# Mutating a minibinder against a PilZ domain-containing protein

A phenylalanine sits on a loop at this binding site, beside helices carrying both nonpolar and charged side chains. The target is a PilZ domain-containing protein from Spongiibacteraceae, and the binder is a 94-residue miniprotein. All structures and outcomes here were computed from models of the interface, not measured.

Target sequence: MMREYLRHPSNIPVDVEVIEEPGVCPAQACDVSVAGLCCQVETPVKPGCDIRFRVPSLSFDYTGLGRVVWCRRRGQQYQLGIEFCSGRDAYRARMVEQVCQIEAYRQQVAENEGRTLTGEEAAAEWIDRFAADFDKRFAMG

Starting binder: RKRRKELRDLRSILFTLFYYWLKRYLEKKGGDRSDRFLRKMRRLKKEYPHDPEKMTREILKAFKKYMKDDDDDDDEEMLEGLEDFQDFLIDIFR

Modelled complex:
Amino acid sequence: MMREYLRHPSNIPVDVEVIEEPGVCPAQACDVSVAGLCCQVETPVKPGCDIRFRVPSLSFDYTGLGRVVWCRRRGQQYQLGIEFCSGRDAYRARMVEQVCQIEAYRQQVAENEGRTLTGEEAAAEWIDRFAADFDKRFAMG
Amino acid sequence: RKRRKELRDLRSILFTLFYYWLKRYLEKKGGDRSDRFLRKMRRLKKEYPHDPEKMTREILKAFKKYMKDDDDDDDEEMLEGLEDFQDFLIDIFR
């Protein structure tokens, strides 16, 4: 893993479910990259566990698959390092991350510049401004 | 009603990502074959201005043909990403 791996600071709510256990653990993403996901949870999850994660703020149904590679206590909470199970899972997480960034960009432009963009306009504008960053993340994954 | 608008915006974002991701890949690759394919992409986008699902299917079909005459590992990786993206779109709007 290279340090050039893009770390997008994230506060996206994520639901984490251990595949062999009932129940959903609400979490908060710490960062997202093409290799994995770091998130904060209230309940520890043993390294080695396979998990499903979802992004409930999306208006469509997305389920990502990963494995917990480390779990560290931080105060009253825990941080999980999650590795994506396959290149397909990493690719889909990458697309979801881009959707979330485009939505954040659209809101930022409306709030800071008073410009209301459609989804298509926001995506095109985001791509034009961040294409080099997109290529860098792809090359590192 | 807002939820339906949000879904249309998300669909628009996703199809825009598909189109421009491939477009930028080909622009970086360069060459006569890439330029011809970029023209075909623009033609397909004009042909289906209100049906991005069909535009996407036609672009992907054409890209598979484009690849048959070229043994490029980067093209194969790109195809895998595009096919996964198409499957993702189908799953989302099931």
């Amino acid at each position: 893993m290279m340090r050039e791996y893009l770390r997008h600071p994230s506060n996206i709510p994520v639901d984490v479910e251990v595949i062999e256990e009932p129940g959903v653990c609400p979490a908060q993403a710490c960062d997202v990259s093409v290799a994995g996901l770091c998130c904060q949870v209230e309940t520890p999850v043993k390294p080695g566990c396979d998990i499903r994660f979802r992004v409930p703020s999306l208006s469509f149904d997305y389920t990502g698959l990963g494995r917990v590679v480390w779990c560290r206590r931080r105060g009253q909470q825990y941080q999980l390092g999650i590795e994506f199970c396959s290149g397909r899972d990493a690719y889909r997480a990458r697309m979801v991350e881009q959707v979330c960034q485009i939505e954040a960009y659209r809101q930022q432009v409306a709030e800071n510049e008073g410009r209301t963009l459609t989804g298509e306009e926001a995506a095109a504008e985001w791509i034009d401004r961040f294409a080099a960053d997109f290529d860098k993340r792809f090359a590192m994954g | 009603r807002k939820r339906r608008k949000e879904l249309r915006d998300l669909r628009s974002i996703l199809f825009t990502l598909f189109y421009y991701w491939l477009k930028r890949y080909l622009e970086k690759k360069g060459g006569d074959r890439s330029d011809r394919f970029l023209r075909k992409m623009r033609r397909l986008k004009k042909e289906y201005p209100h049906d991005p699902e069909k535009m996407t299917r036609e672009i992907l079909k054409a890209f598979k043909k484009y690849m048959k005459d070229d043994d490029d590992d980067d093209d194969e990786e790109m195809l895998e990403g595009l096919e996964d993206f198409q499957d993702f779109l189908i799953d989302i709007f099931r």

At the start, the binder's first helix lay against target Val99, Ile102 and Ile127, while its fourth helix met target Phe60, Arg88 and Tyr91. Every mutation below was made in the binder, on top of the best design so far.

## 1. Arg3→Gln and Ile13→Val

Arg3→Gln with Ile13→Val gave essentially unaltered computed binding. Position 3, in a loop, only grazed target Ser59 with either side chain. In the first helix, the shorter Val13 kept target Ile102 and Gly119, let go of Glu103 and Ala123, and picked up Val99. That pocket apparently tolerated a smaller nonpolar residue. Neither mutation was kept.

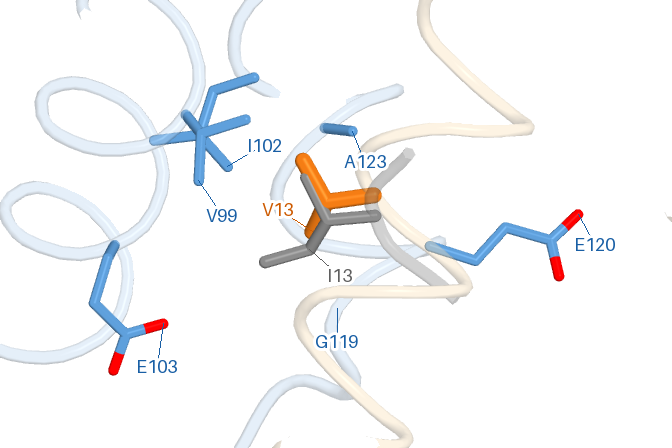
Ile13→Val near target Val99, Ile102 and Gly119, with the old side chain gray, the new one orange and target residues blue. In every panel, a dashed line is a polar contact in that particular model; the text follows the consensus of the predictions, so the two can differ.

## 2. Glu6→Arg and Ile13→Lys

Together, Glu6→Arg and Ile13→Lys sharply decreased the binder's predicted affinity. The complex could no longer be modelled reliably. Binder Glu6 had only brushed target Ser59, whereas Ile13 had nestled against target Ile102 and Ala123. Burying a charge there was the likelier problem, though the pair was not separated. Both were dropped.

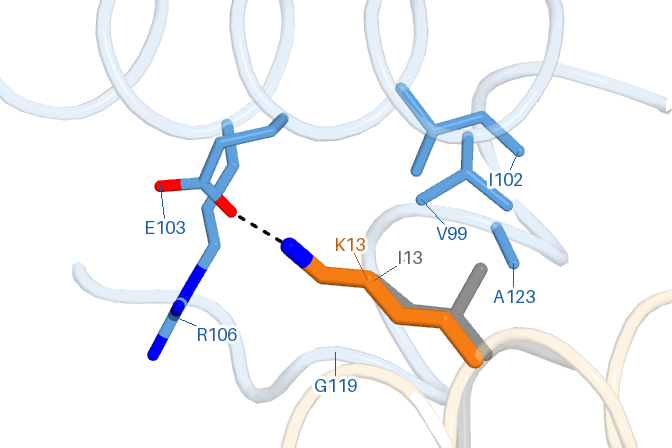
Ile13→Lys among target Val99, Ile102, Glu103 and Ala123.

## 3. Ser12→Arg and Glu77→Trp

Once Ser12→Arg and Glu77→Trp were introduced, the binder was predicted to be neither tighter nor weaker. Binder Ser12 had hydrogen-bonded to the backbone of target Glu120. Arginine still touched that glutamate but lost the bond and formed no salt bridge, despite the opposite charges. Position 77 stayed clear of the target, and the starting design stood.

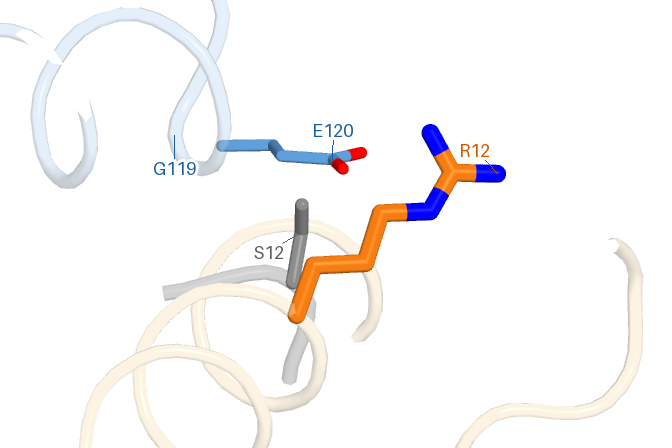
Ser12→Arg beside target Gly119 and Glu120.

## 4. Glu77→Leu and Ile92→Met

With Glu77→Leu and Ile92→Met, the modelled binder gripped the target about the same. Position 77 again made no lasting contact. Near the end of the fourth helix, Met92 leaned on target Phe60 as isoleucine had, suggesting that either greasy side chain could cover the ring. Neither was carried forward.

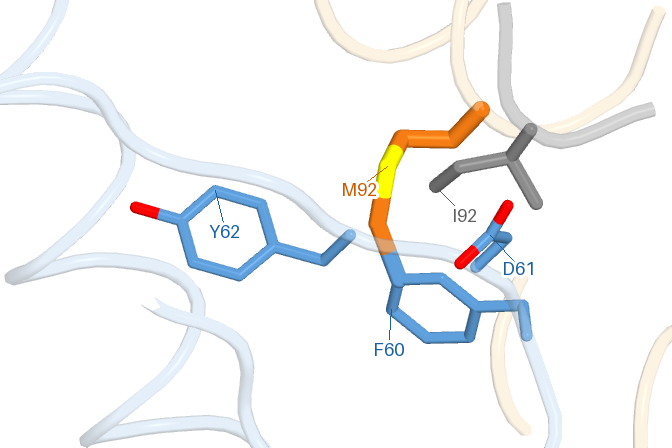
Ile92→Met next to target Phe60, Asp61 and Tyr62.

## 5. Leu17→Glu

Leu17→Glu was predicted to be far looser than the best design so far. No trustworthy bound arrangement emerged. In the middle of the binder's first helix, Leu17 had rested against target Gln98, Ile102 and Ile127. A carboxylate there would probably have to shed its water with no positive partner in return. The leucine stayed.

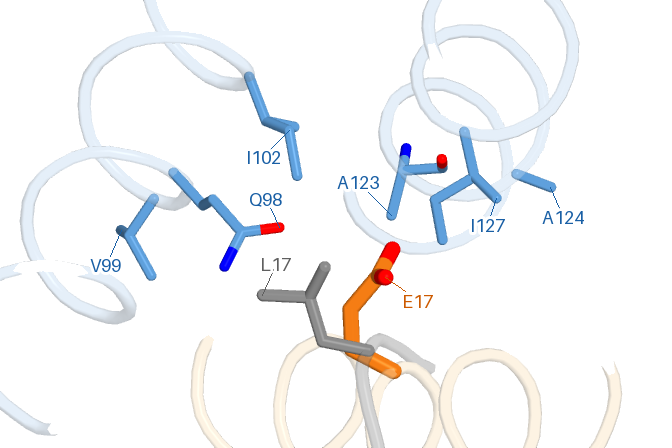
Leu17→Glu laid onto the earlier design's pose, among target Gln98, Ile102 and Ile127.

## 6. Arg3→Lys and Asp87→Glu

In the Arg3→Lys, Asp87→Glu mutant, the computed bond with the target was about as strong as before. Both swaps preserved charge. Binder Lys3 still skimmed target Ser59, and Glu87, in the fourth helix, kept the salt bridge to target Arg88. The flexible arginine presumably accommodated either length of acid. The pair was set aside.

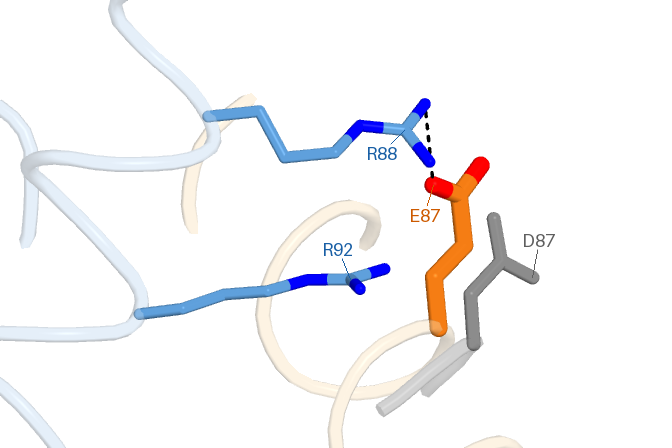
Asp87→Glu near target Arg88 and Arg92.

## 7. Tyr25→Phe and Gly81→Ile

Tyr25→Phe with Gly81→Ile gave tighter computed binding. In the binder's fourth helix, Gly81 had offered only a backbone hydrogen bond to target Tyr91. Isoleucine replaced that with side-chain contact against Tyr91 and target Met140. Binder Phe25 came just within reach of Met140 too.

Filling the space beside the tyrosine ring was the most plausible gain, although neither mutation was tested alone. This became the best design so far.

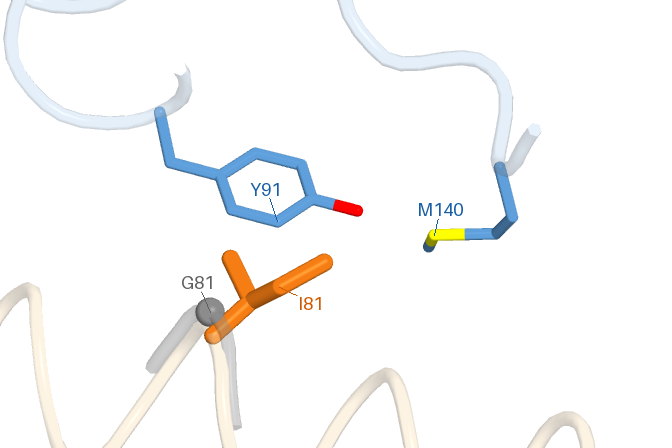
Gly81→Ile beside target Tyr91 and Met140.

## 8. Leu10→Thr

The Leu10→Thr change increased the binder's predicted affinity. At the start of the first helix, leucine had lain against target Ser59 and Phe60. Threonine kept the Phe60 contact and added hydrogen bonds to target Ser59 and Glu103, while binder Phe88 regained contact with Phe60. A side chain with both a methyl and a hydroxyl seemed to suit this half-polar spot. Thr10 was kept.

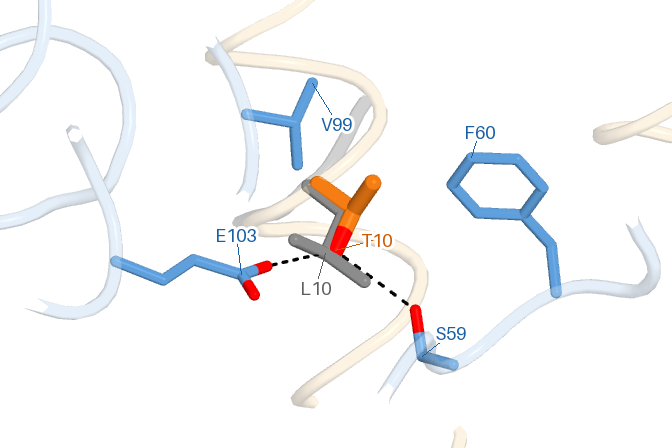
Leu10→Thr among target Ser59, Phe60, Val99 and Glu103.

## 9. Leu7→Ser and Asp74→Ile

Once Leu7→Ser and Asp74→Ile went in, predicted binding was neither tighter nor weaker. Both were loop positions, and 74 stayed off the target. Binder Leu7 had grazed target Ser59 and Phe60, whereas Ser7 made a backbone hydrogen bond to Ser59. Meanwhile, binder Thr10 gained a bond to the Ser59 backbone but lost the one to target Glu103, so the changes may have cancelled. Neither mutation was retained.

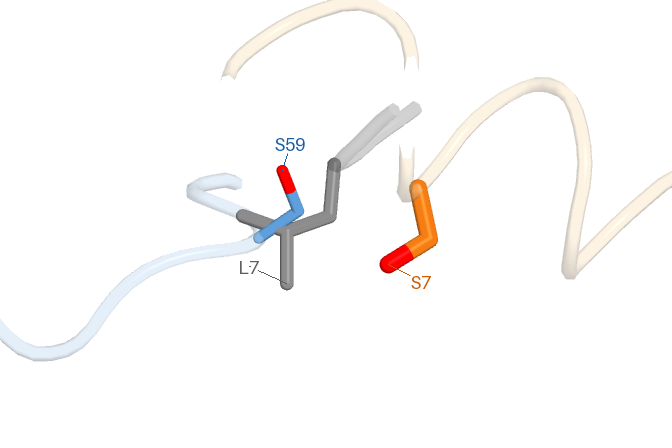
Leu7→Ser near target Ser59, with the old binder laid onto the new pose.

## 10. Trp21→Phe, Phe85→Val and Phe88→Tyr

With Trp21→Phe, Phe85→Val and Phe88→Tyr, the modelled binder gripped the target far worse. Binder Trp21 had hydrogen-bonded to target Gln98 and touched Met95, Phe134 and Phe138. Phenylalanine, lacking the indole NH, lost the bond and met only target Tyr91 and Phe138.

In the fourth helix, Val85 hardly reached target Met95, which Phe85 had contacted. Binder Tyr88 held target Phe60 and Arg92 but lost Tyr62, Met95 and Val96. No single mutation could be blamed, and all were discarded.

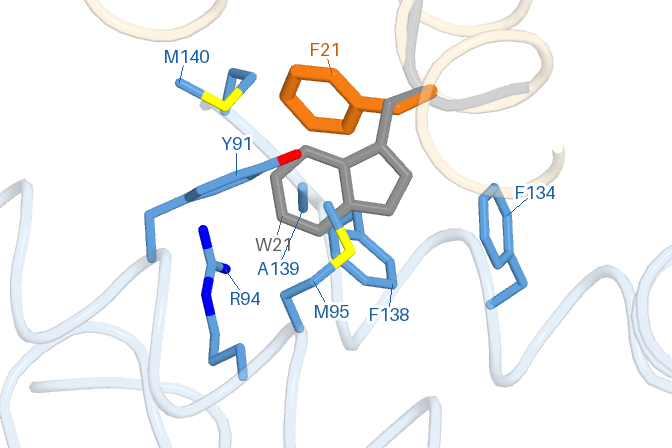
Trp21→Phe near target Tyr91, Met95, Phe134 and Phe138.

## 11. Phe15→Glu and Gln86→Ile

Phe15→Glu with Gln86→Ile was predicted to be tighter than the best design so far. Neither position, in the first and fourth helices respectively, touched the target steadily before or after.

Instead, the binder shifted. Its Ile13, Leu14 and Leu17 gained contact with target Glu103, Phe60 and Met95 respectively, while its Thr10 lost the hydrogen bond to Glu103. The effect was probably indirect, and the contacts did not reveal its cause. Both mutations were carried forward.

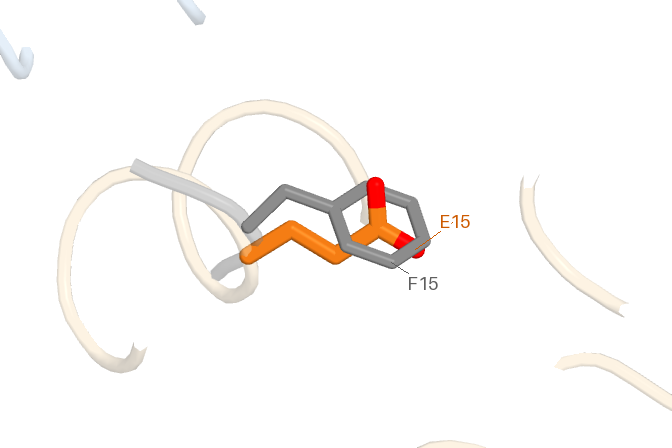
Phe15→Glu, with no target residue close enough to be drawn.

## 12. Trp21→Lys and Leu26→Met

In the Trp21→Lys, Leu26→Met mutant, the computed bond with the target was weaker. Binder Trp21 had spanned target Met95, Gln98, Ala131 and Asp135, hydrogen-bonding to Gln98. Lysine touched only target Phe138, and position 26 remained out of contact. As with phenylalanine earlier, losing the indole's breadth and hydrogen bond was a reasonable suspect. The pair was dropped.

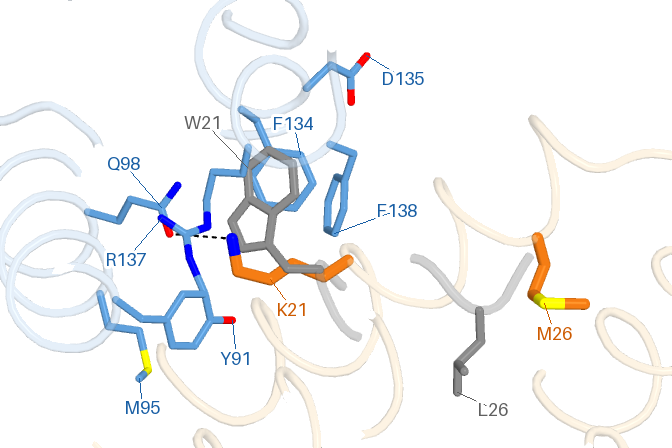
Trp21→Lys and Leu26→Met, with target Met95, Gln98, Asp135 and Phe138.

## 13. Thr56→His, Leu60→Lys and Phe85→Val

Thr56→His, Leu60→Lys and Phe85→Val together gave tighter computed binding. Positions 56 and 60, in the binder's third helix, had no lasting target contacts. Binder Phe85 had touched target Tyr91, Arg92 and Met95, and valine kept only Tyr91. Elsewhere, binder Arg11 and Phe88 gained contact with target Phe60.

The smaller residue may have let the helices settle differently, but its share of the gain was unknown. Having also appeared in mutant 10, Val85 was evidently not harmful in every setting. All three were kept.

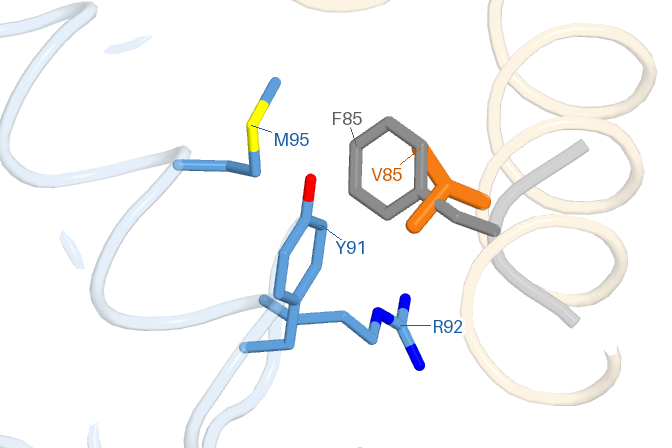
Phe85→Val near target Tyr91, Arg92 and Met95.

## 14. Asp84→Gln

The Asp84→Gln change greatly decreased the binder's predicted affinity. From the fourth helix, Asp84 had formed salt bridges with target Arg88 and Arg92, whereas neutral glutamine merely touched Arg88. Farther off, binder Trp21 lost its hydrogen bond to target Gln98, and binder Leu17 left target Trp126. Giving up the hold on the arginines with nothing in exchange may have unsettled the wider interface. Asp84 stayed.

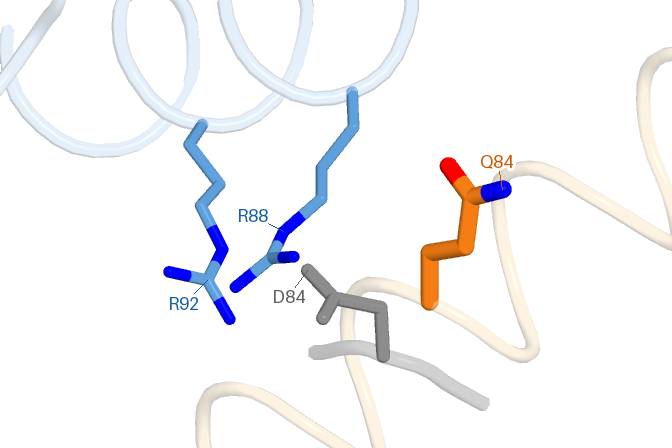
Asp84→Gln facing target Arg88 and Arg92.

## 15. Ile13→Tyr and Asp84→Tyr

Once Ile13→Tyr and Asp84→Tyr were introduced, the binder was predicted to be about as tight as before. Binder Tyr13 kept isoleucine's contacts with target Val99, Ile102, Glu103 and Gly119, and added a hydrogen bond to Glu103. Binder Tyr84 lost the salt bridges but, unlike glutamine, lay against both target Arg88 and Arg92.

Aromatic rings can pair well with arginine, so Tyr84 may have substituted for the acid, or a gain at 13 may have masked a loss at 84. Neither was kept.

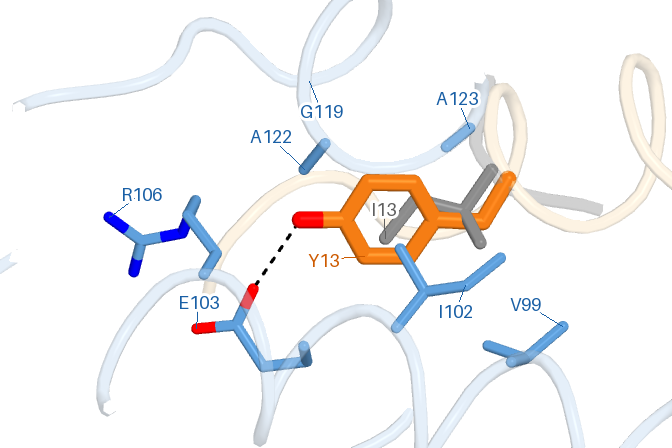
Ile13→Tyr among target Val99, Ile102, Glu103 and Gly119.

## 16. Phe25→Tyr, Asp75→Gly and Ile90→Phe

With Phe25→Tyr, Asp75→Gly and Ile90→Phe, the modelled binder gripped the target far worse. Position 25 lost only a faint touch on target Gly141, and positions 75 and 90 made no steady contact either way. Elsewhere, binder Arg11, Trp21 and Met78 lost target Phe60, Met140 and Tyr91 respectively. The mutated residues' own contacts did not explain so large a drop. All three were discarded.

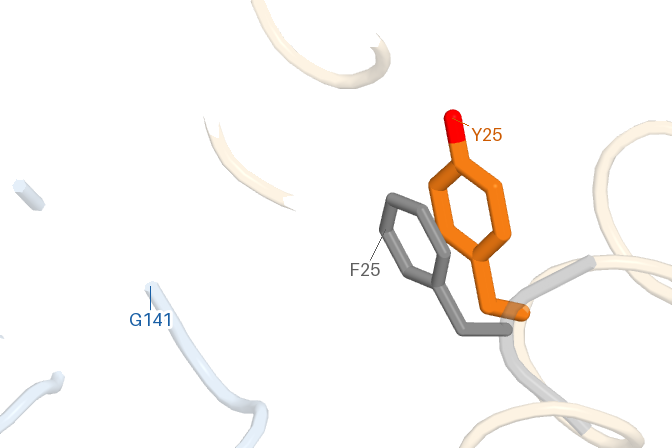
Phe25→Tyr near target Gly141.

## The final design

Mutant 13 was the overall best, with a confidently modelled interface and far better predicted binding than the start. It carried Leu10→Thr, Phe15→Glu, Tyr25→Phe, Thr56→His, Leu60→Lys, Gly81→Ile, Phe85→Val and Gln86→Ile.

Final binder: RKRRKELRDTRSILETLFYYWLKRFLEKKGGDRSDRFLRKMRRLKKEYPHDPEKMHREIKKAFKKYMKDDDDDDDEEMLEILEDVIDFLIDIFR

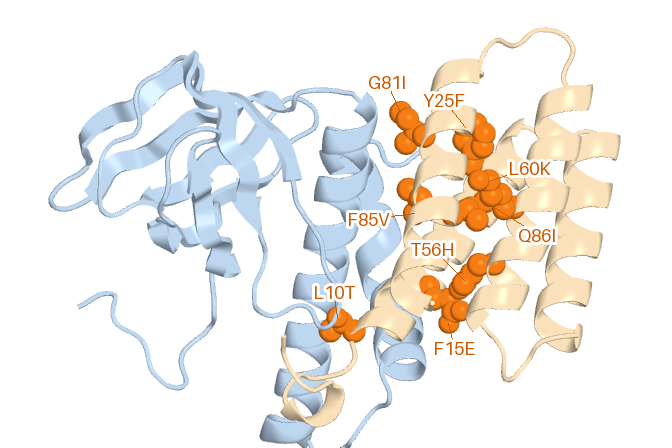
The final complex, with the target pale blue, the binder pale orange and side chains that differ from the start as orange spheres.

## What this target wants

Along the binder's first helix, the predictions favored nonpolar residues at 13, 14 and 17, covering target Met95, Val99, Ile102 and Ile127. Valine and tyrosine both appeared tolerable at 13. They also favored tryptophan at 21, hydrogen-bonded to target Gln98, and threonine at 10 beside target Ser59. Thr10 was the only gain traced to a single mutation.

Along the fourth helix, the favored design set binder Ile81 and Val85 against target Tyr91, and binder Phe88 and Ile92 against target Phe60. Position 84 seemed to need a side chain that engaged both target Arg88 and Arg92: aspartate, or possibly tyrosine.

The predictions argued against glutamate at binder position 17 and glutamine at 84. Less certainly, because other mutations came along, they disfavored lysine at 13 and replacing Trp21. Mutations away from the interface accompanied both gains and losses in predicted binding, so they should not be assumed neutral.